The target was 2-amino-4-hydroxy-6-hydroxymethyldihydropteridine diphosphokinase from Chloroflexota.

Target sequence: MADSDLSLELPTVYLGLGSNLGDRMGSLTMALERLSQRATIREVSSVYETEPLGFKEQPLFLNAVVAATTELRPFELLRFIKQIESDLGRKAGFRNAPRPIDIDILFYGELVTQTPGLTIPHPGVAERAFVLVPLVEIAPEFVHPLSQRKVVDLLAEVDGLGGVRGVGGLSLKGTIN

Starting binder sequence: REGRKNASLDQFRQFMKLFVAEVPTDNPKEVAEFTPLFIDILREWVKPEDQAELLAEYYRRVAEKAAQ

Folding the sequences together gives this model.
């Protein structure tokens, strides 16, 4: 089946994971496991504890970034992500309320699209330390397709680094090495 | 609900075309799973008075794709 380098034809997608409710590390672990059912996980960042946007009285977030390849097209990936969020107990609440799991599409290869319901690259990437820190850990040389800047250079200009602290690792169960 | 965006009907129909291209019409169960996502986007981006027409158009486009 993979006699030729067919995996080299699939774009790398970068996904942001976040949790600030309940067993935060367990939620990230379950989300990663669910993502692996339809995507091949290539890299997983360390887990970082970070200050919430907006309502500051919320619990702190755990955030990580994942690089994966997938045969899912952009809206198929969005639907899959929304199903994972729903399955892991995301309940309706006020804006920026604590959530068991958030999964964001940060990049889909070099795709640039702005449609109702789906904006890729994610509009917050260049401005959010809690995204850039884990992203640069696993892909420092990745070039943001709109700005044409490496993400490591974006990190050098970001505000909010003081609110981002490494706290552990995240891996698929049964992962060797 | 707060936060409604405004897309022209032409812009929304272009989005609908892209969205329907990804709907897996050879699997009816999966088709049904895409409908709630489409409806959520429709409610957020389109004025209420235009929503029924665009939803009906979505179903027609899905049916047309399924027939191919």
């Amino acid at each position: 089946m993979a006699d030729s380098d067919l995996s080299l034809e699939l774009p790398t997608v970068y996904l942001g994971l976040g949790s600030n409710l309940g067993d935060r590390m367990g939620s990230l672990t379950m989300a990663l496991e669910r993502l692996s059912q339809r995507a091949t996980i290539r890299e997983v960042s360390s887990v970082y504890e970070t200050e919430p946007l907006g309502f500051k009285e919320q619990p702190l977030f755990l955030n990580a970034v994942v690089a994966a390849t997938t045969e899912l097209r952009p809206f198929e990936l969005l639907r899959f992500i929304k199903q994972i969020e729903s399955d892991l107990g995301r309940k309706a609440g006020f804006r920026n309320a604590p959530r068991p799991i958030d999964i964001d599409i940060l990049f889909y290869g070099e795709l640039v699209t702005q449609t109702p319901g789906l904006t890729i690259p994610h509009p917050g990437v260049a401005e959010r330390a809690f995204v850039l820190v884990p992203l640069v850990e696993i892909a420092p040389e990745f070039v943001h397709p709109l700005s044409q800047r490496k993400v490591v250079d974006l990190l050098a200009e970001v505000d909010g680094l003081g609110g981002v602290r490494g706290v552990g690792g995240l891996s698929l169960k049964g992962t060797i090495n | 609900r707060e936060g409604r965006k405004n897309a022209s009907l032409d812009q929304f129909r272009q989005f609908m075309k892209l969205f329907v291209a990804e709907v897996p019409t050879d699997n009816p169960k999966e088709v049904a799973e895409f409908t709630p996502l489409f409806i959520d986007i429709l409610r957020e981006w389109v004025k209420p008075e235009d929503q029924a027409e665009l939803l009906a158009e979505y179903y027609r486009r899905v049916a047309e794709k399924a027939a191919q």

All structures and binding outcomes described here were computed, and none was measured.

The Phe19Lys/Glu33Thr/Ile41Phe form of the binder was predicted to grip the target less tightly than the starting design, which remained the running best. Originally, Phe19 in the binder's first helix lay against target Phe75, while in the second helix Glu33 formed a salt bridge with target Arg79 and Ile41 rested on target Pro116 and Gly117. The mutant could not be placed reliably on the target. Losing an aromatic contact, losing a charge pair and adding bulk were all plausible causes, but their effects could not be separated.

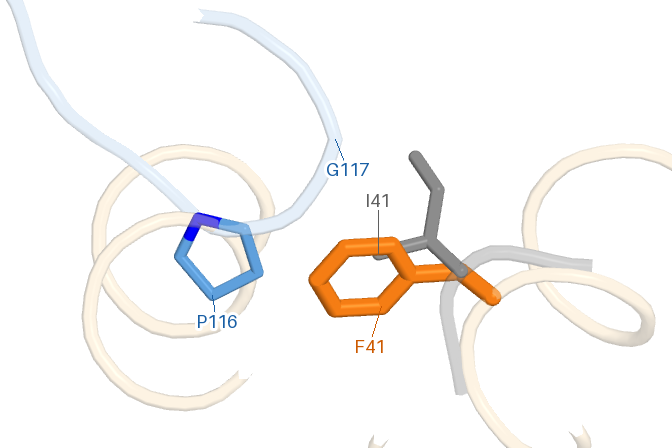
Ile41Phe beside target Pro116 and Gly117, with the mutant laid onto the earlier design's pose; in the close-ups, old side chains are gray, new ones orange and target residues blue. Here and below, any dashes link polar atoms that lie close in one sampled model; the text follows the consensus of the predictions, so the two can differ.

The modeled complex suggested that Glu22Asp, versus the running best, tightened binding, and the edit was carried forward. Glu22, in the first helix, had touched target Arg73, Pro74 and Phe75 and hydrogen-bonded to the backbone of Phe75 and Glu76, but this brought its negative charge close to that of Glu76. Aspartate, one methylene shorter, kept the contacts with Arg73 and Phe75 and the bond to the Phe75 backbone, and traded a backbone hydrogen bond to Arg73 for a salt bridge. It also escaped the like-charge approach to Glu76, although binder Glu30 now came near that residue. The shorter acid probably positioned its charge better, enough to offset the contacts it gave up.

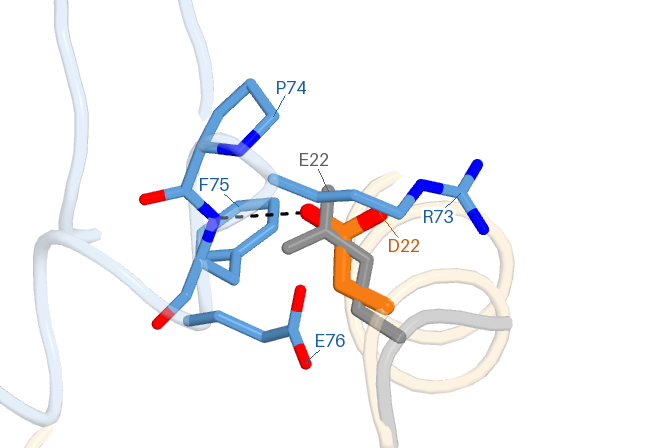
Glu22Asp with target Arg73, Pro74, Phe75 and Glu76.

Phe12Ser/Phe15Ile/Ala21Glu rendered the binder far less potent at binding the target in the prediction, and was discarded. All three positions lay in the first helix. Phe12 had covered target Pro116, Phe15 had spanned target Phe75, Thr115 and Pro116, and the backbone of Ala21 had hydrogen-bonded to target Arg73. No dependable complex emerged for the mutant. Aromatic rings stack well against proline, so removing two from this patch was a likely cause, though Ala21Glu may have contributed.

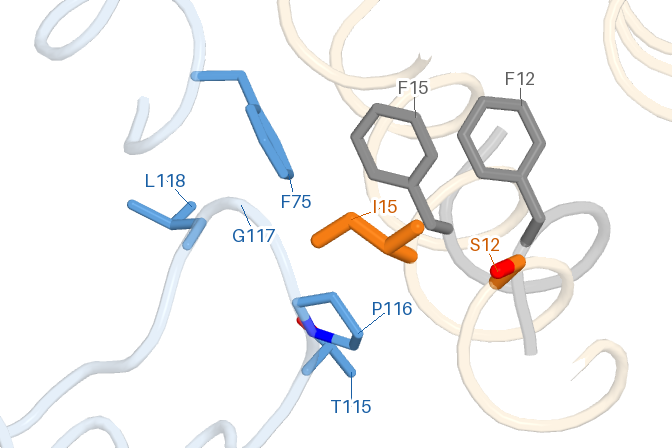
Phe15Ile and Phe12Ser near target Phe75, Thr115, Pro116, Gly117 and Leu118.

Predicted binding after Arg1Gln/Val23Ile/Tyr59Glu was greatly improved, and this mutant became the running best with all three edits. Binder positions 1 and 23 lay in loops and position 59 in the third helix, and none touched the target consistently before or after. The neighboring binder Pro24, however, gained a contact with target Glu76. In this design binder Glu30 also paired with target Arg38, while Asp22 no longer showed its salt bridge. A subtle change in the binder's shape or seating was possible, but the contacts neither explained so large a gain nor singled out one edit.

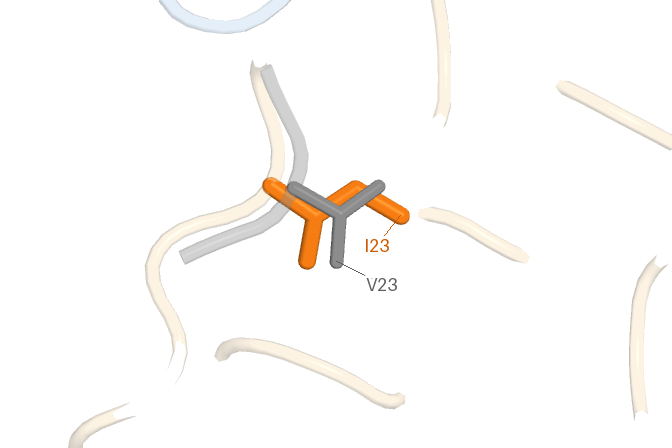
Val23Ile, with no target residue close enough to be drawn.

The Phe15Ala/Asp22Ser/Glu30Met form was expected to hold the target far less tightly than the running best, and was not kept. It removed the ring that had spanned target Phe75, Thr115 and Pro116, the carboxylate beside target Arg73 and Phe75, and the second-helix acid paired with target Arg38. Its position on the target was too uncertain for new contacts to be read, and any of these losses could have been responsible.

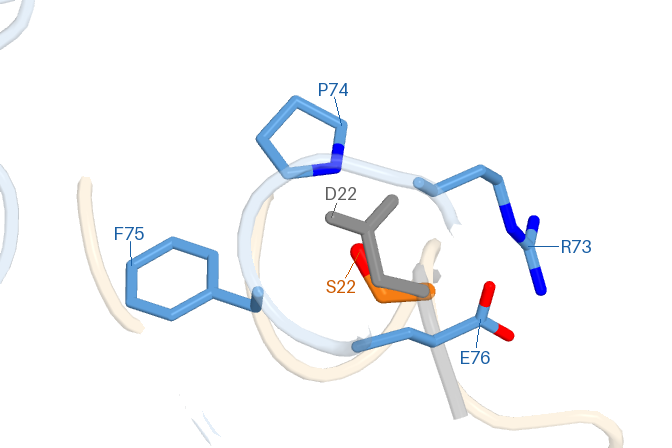
Asp22Ser with target Arg73, Pro74, Phe75 and Glu76.

According to the modeled complex, the reversion Asp22Glu loosened binding, so aspartate was retained. The longer side chain again reached target Pro74 and the backbone of Glu76, and again brought two negative charges together. Elsewhere, binder Pro24 lost its contact with Glu76 and binder Glu30 lost its salt bridge to target Arg38. Aspartate had now been favored in two sequence backgrounds, which suggested that glutamate's extra reach did not repay the repulsion and rearrangement that came with it.

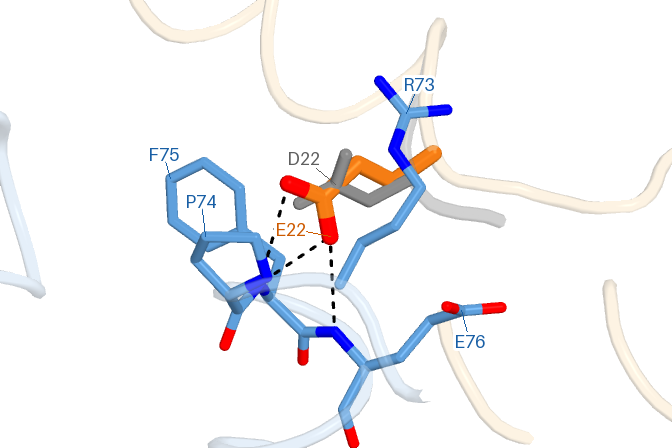
Asp22Glu with target Arg73, Pro74, Phe75 and Glu76.

Asp22Gln made the binder much less potent in the prediction, and the running best stood. The aspartate's contacts with target Arg73 and Phe75 gave way to a complex that could not be modeled with confidence. Glutamine is about as long as glutamate but neutral, so it should have avoided repelling target Glu76, yet the loss was greater. Negative charge therefore seemed useful here, plausibly because a carboxylate both accepts backbone hydrogen bonds strongly and complements the nearby arginine.

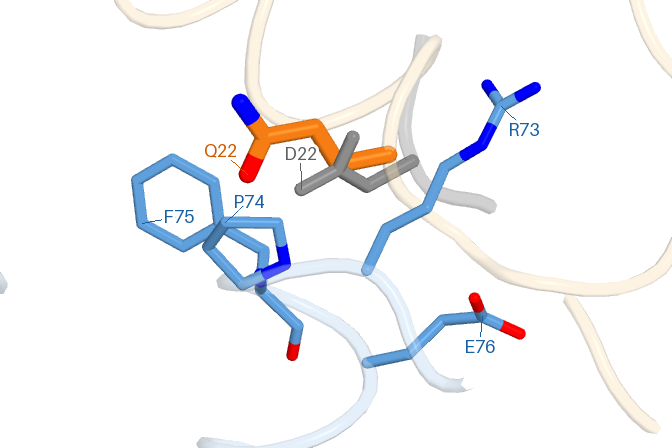
Asp22Gln, laid onto the earlier design's pose, with target Arg73, Pro74, Phe75 and Glu76.

Computed binding after Phe15Val/Asp22Ser/Leu37Phe was sharply reduced, and the edits were dropped. Leu37, in the binder's second helix, had nestled against target Leu78 and Arg79, where a rigid ring might have been hard to accommodate. However, the mutant also shrank the side chain facing target Phe75, Thr115 and Pro116 and removed the acid at position 22. With no trustworthy arrangement to inspect, the result said little about Leu37Phe itself.

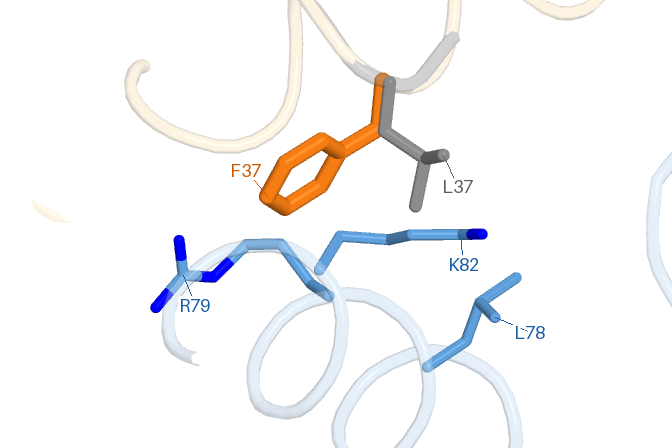
Leu37Phe, laid onto the earlier design's pose, with target Leu78, Arg79 and Lys82.

The Glu30Val form was predicted to grip the target about as tightly as the running best, which was left unchanged. The salt bridge to target Arg38 disappeared, and valine made no lasting contact in its place. That bridge thus appeared dispensable, as surface charge pairs often are when water competes for both partners. By inference, its loss was unlikely to have been the main problem in the Asp22Glu or Phe15Ala/Asp22Ser/Glu30Met mutants.

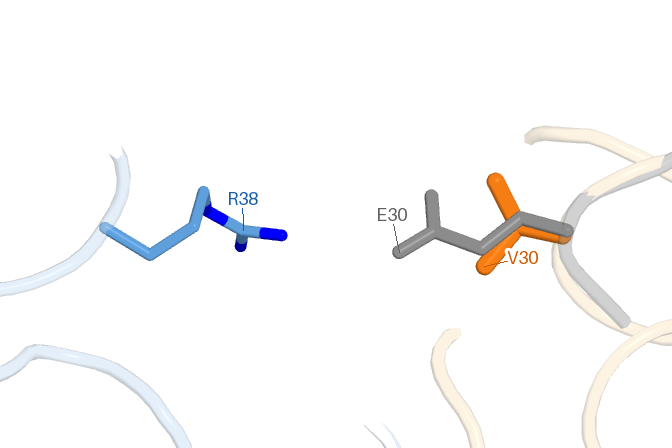
Glu30Val with target Arg38.

Modeling suggested that Ile41Glu greatly weakened binding, and it was not adopted. Isoleucine had supplied a nonpolar surface to target Pro116 and Gly117, whereas the glutamate mutant found no convincing placement. Proline and glycine offer no charged partner, so covering them with a carboxylate would probably cost hydration with little in return. Target Lys82, although nearby, apparently did not compensate.

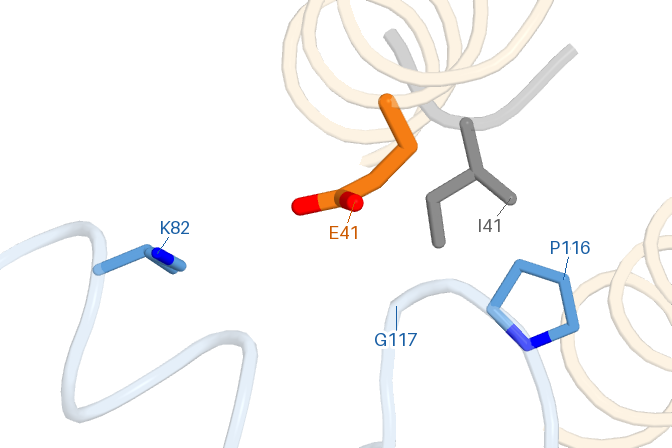
Ile41Glu with target Lys82, Pro116 and Gly117.

Phe15Ile alone left the binder far less potent at binding the target, as modeled, so phenylalanine stayed. Isoleucine still touched target Thr115 and Pro116 but no longer reached Phe75, and binder Phe12 lost its own contact with Pro116. Hydrophobicity alone was apparently insufficient, and the ring seemed to bridge two parts of the target surface while supporting its neighbor's contact. This reading also fitted the large predicted losses of the combined mutants with isoleucine, alanine or valine here.

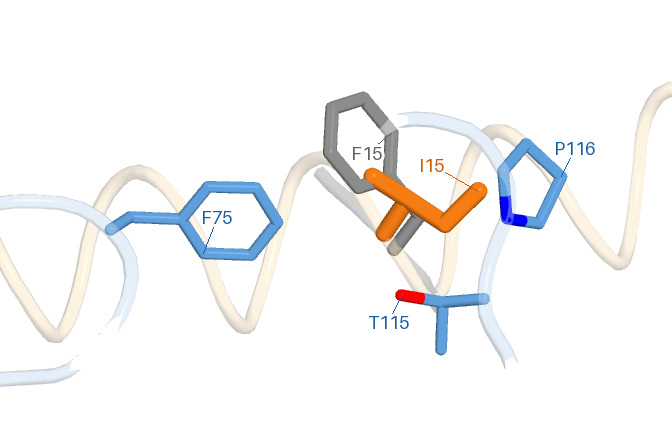
Phe15Ile with target Phe75, Thr115 and Pro116.

Binding after Ala7Arg/Phe12Trp/Glu33Arg was predicted to be greatly reduced, and none of the edits was retained. Ala7, in a binder loop, had only grazed target Pro116, Phe12 had lain against it, and Glu33 had paired with target Arg79. The mutant's complex was poorly defined. Arginine at position 33 would replace an attraction with a repulsion, and tryptophan might have crowded the proline, but neither explanation was tested in isolation.

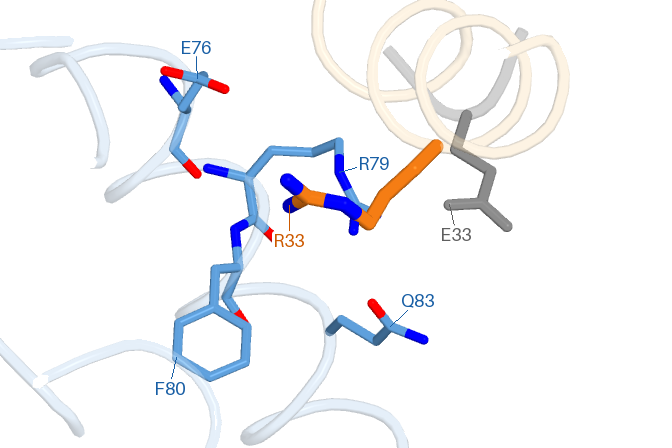
Glu33Arg, laid onto the earlier design's pose, with target Glu76, Arg79, Phe80 and Gln83.

The Asp22Pro form was computed to hold the target much more weakly, and the running best was kept. No reliable complex replaced the one in which aspartate touched target Arg73 and bonded to the Phe75 backbone. Proline has no side-chain acceptor and may also have distorted the binder's first helix. Like the glutamine and serine mutants, it lacked the carboxylate that this site appeared to favor.

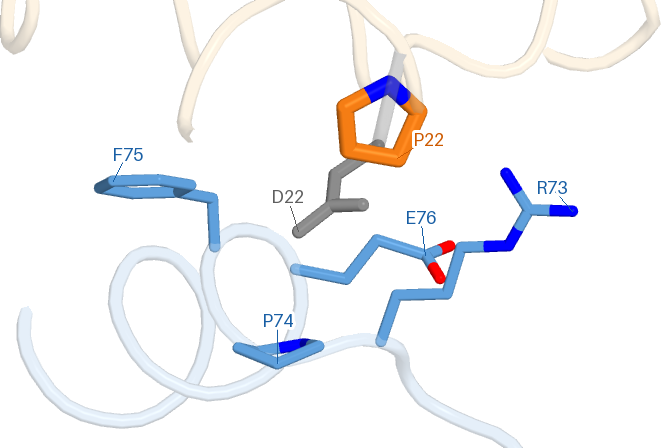
Asp22Pro, laid onto the earlier design's pose, with target Arg73, Pro74, Phe75 and Glu76.

The prediction for Glu30Tyr/Phe34Lys/Ile41His indicated far looser binding, and the mutant was set aside. Along the second helix, Glu30 had paired with target Arg38, Phe34 had lain across target Glu76 and Arg79, and Ile41 had covered target Pro116 and Gly117. The new contacts could not be established. Since the Arg38 bridge had seemed expendable, the polar replacements at 34 and 41 were the likelier causes, although a cost from the bulky tyrosine could not be excluded.

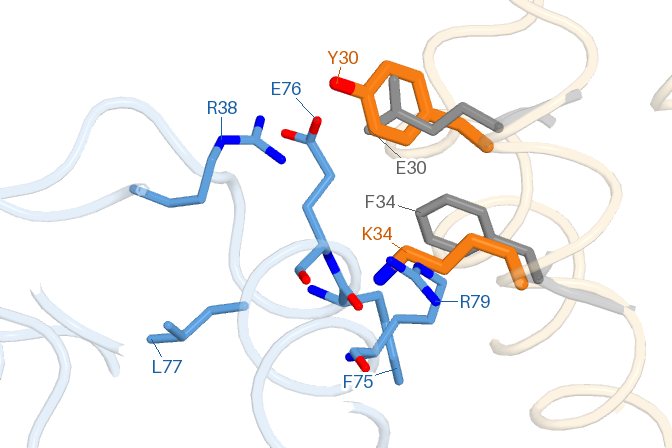
Phe34Lys and Glu30Tyr, laid onto the earlier design's pose, with target Arg38, Phe75, Glu76, Leu77 and Arg79.

Ala7Arg rendered the binder neither appreciably more nor less potent in the model, and was not carried forward. The marginal contact with target Pro116 vanished, and arginine found no steady partner. This loop position seemed peripheral, which pointed to Phe12Trp, Glu33Arg or both as the source of the loss in the earlier mutant containing all three.

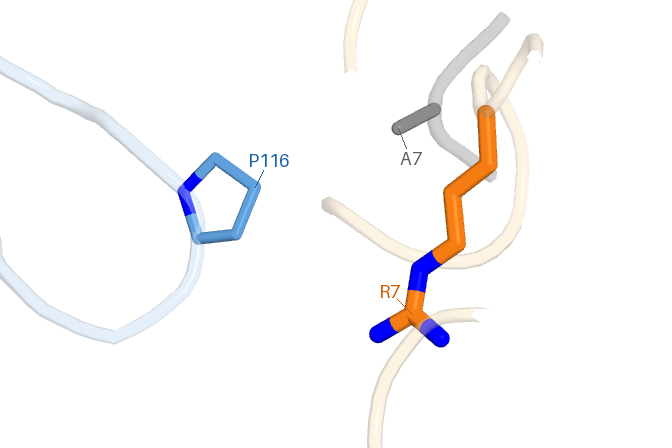
Ala7Arg with target Pro116.

Predicted binding after Phe34His was greatly reduced, so the running best again stood. Phenylalanine had lain against target Glu76 and Arg79, and with histidine the binder could not be positioned with any certainty. Although both target residues are charged, their side chains have nonpolar stems, and arginine can stack on an aromatic face. The smaller, more polar imidazole probably served this surface poorly, consistent with the earlier mutant carrying lysine here.

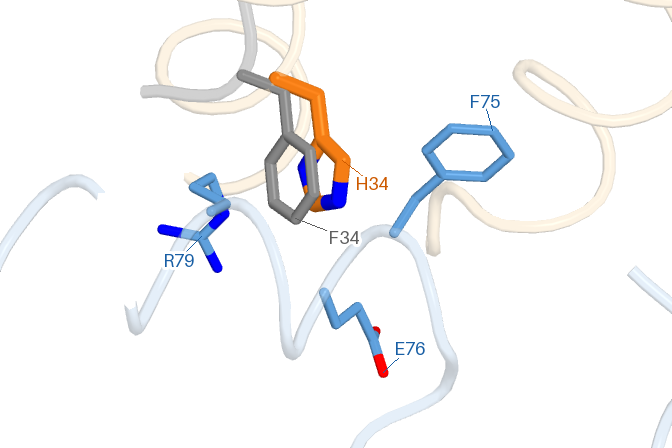
Phe34His with target Phe75, Glu76 and Arg79.

The overall best design carried Arg1Gln/Glu22Asp/Val23Ile/Tyr59Glu. Its interface was modeled with confidence, and its predicted binding was far better than that of the starting design.

Final binder sequence: QEGRKNASLDQFRQFMKLFVADIPTDNPKEVAEFTPLFIDILREWVKPEDQAELLAEYERRVAEKAAQ

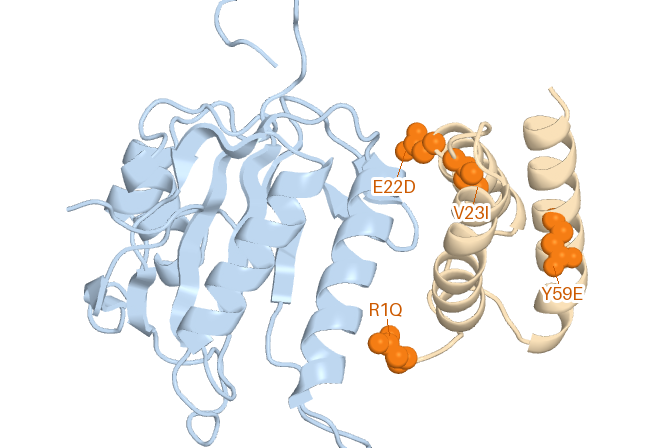
The whole final complex, with the target pale blue, the binder pale orange and the side chains that differ from the start as orange spheres.

The predictions favored a binder that covered target Phe75 and the Thr115–Gly117 stretch with nonpolar side chains and placed a short acid beside target Arg73 and the Phe75 backbone. Single edits supported phenylalanine at binder positions 15 and 34, aspartate at 22 and a nonpolar residue such as isoleucine at 41. Phe12, Phe19, Leu37, Trp45 and the Glu33 salt bridge to target Arg79 also contributed to the modeled interface, but were never altered alone. Positions 7 and 30 tolerated the single edits tried, and Gln1, Ile23 and Glu59 were favored as a group despite making no steady target contact. The changes to avoid, on these predictions, were smaller aliphatic residues at 15, polar or charged residues at 34 and 41, and longer or uncharged side chains at 22.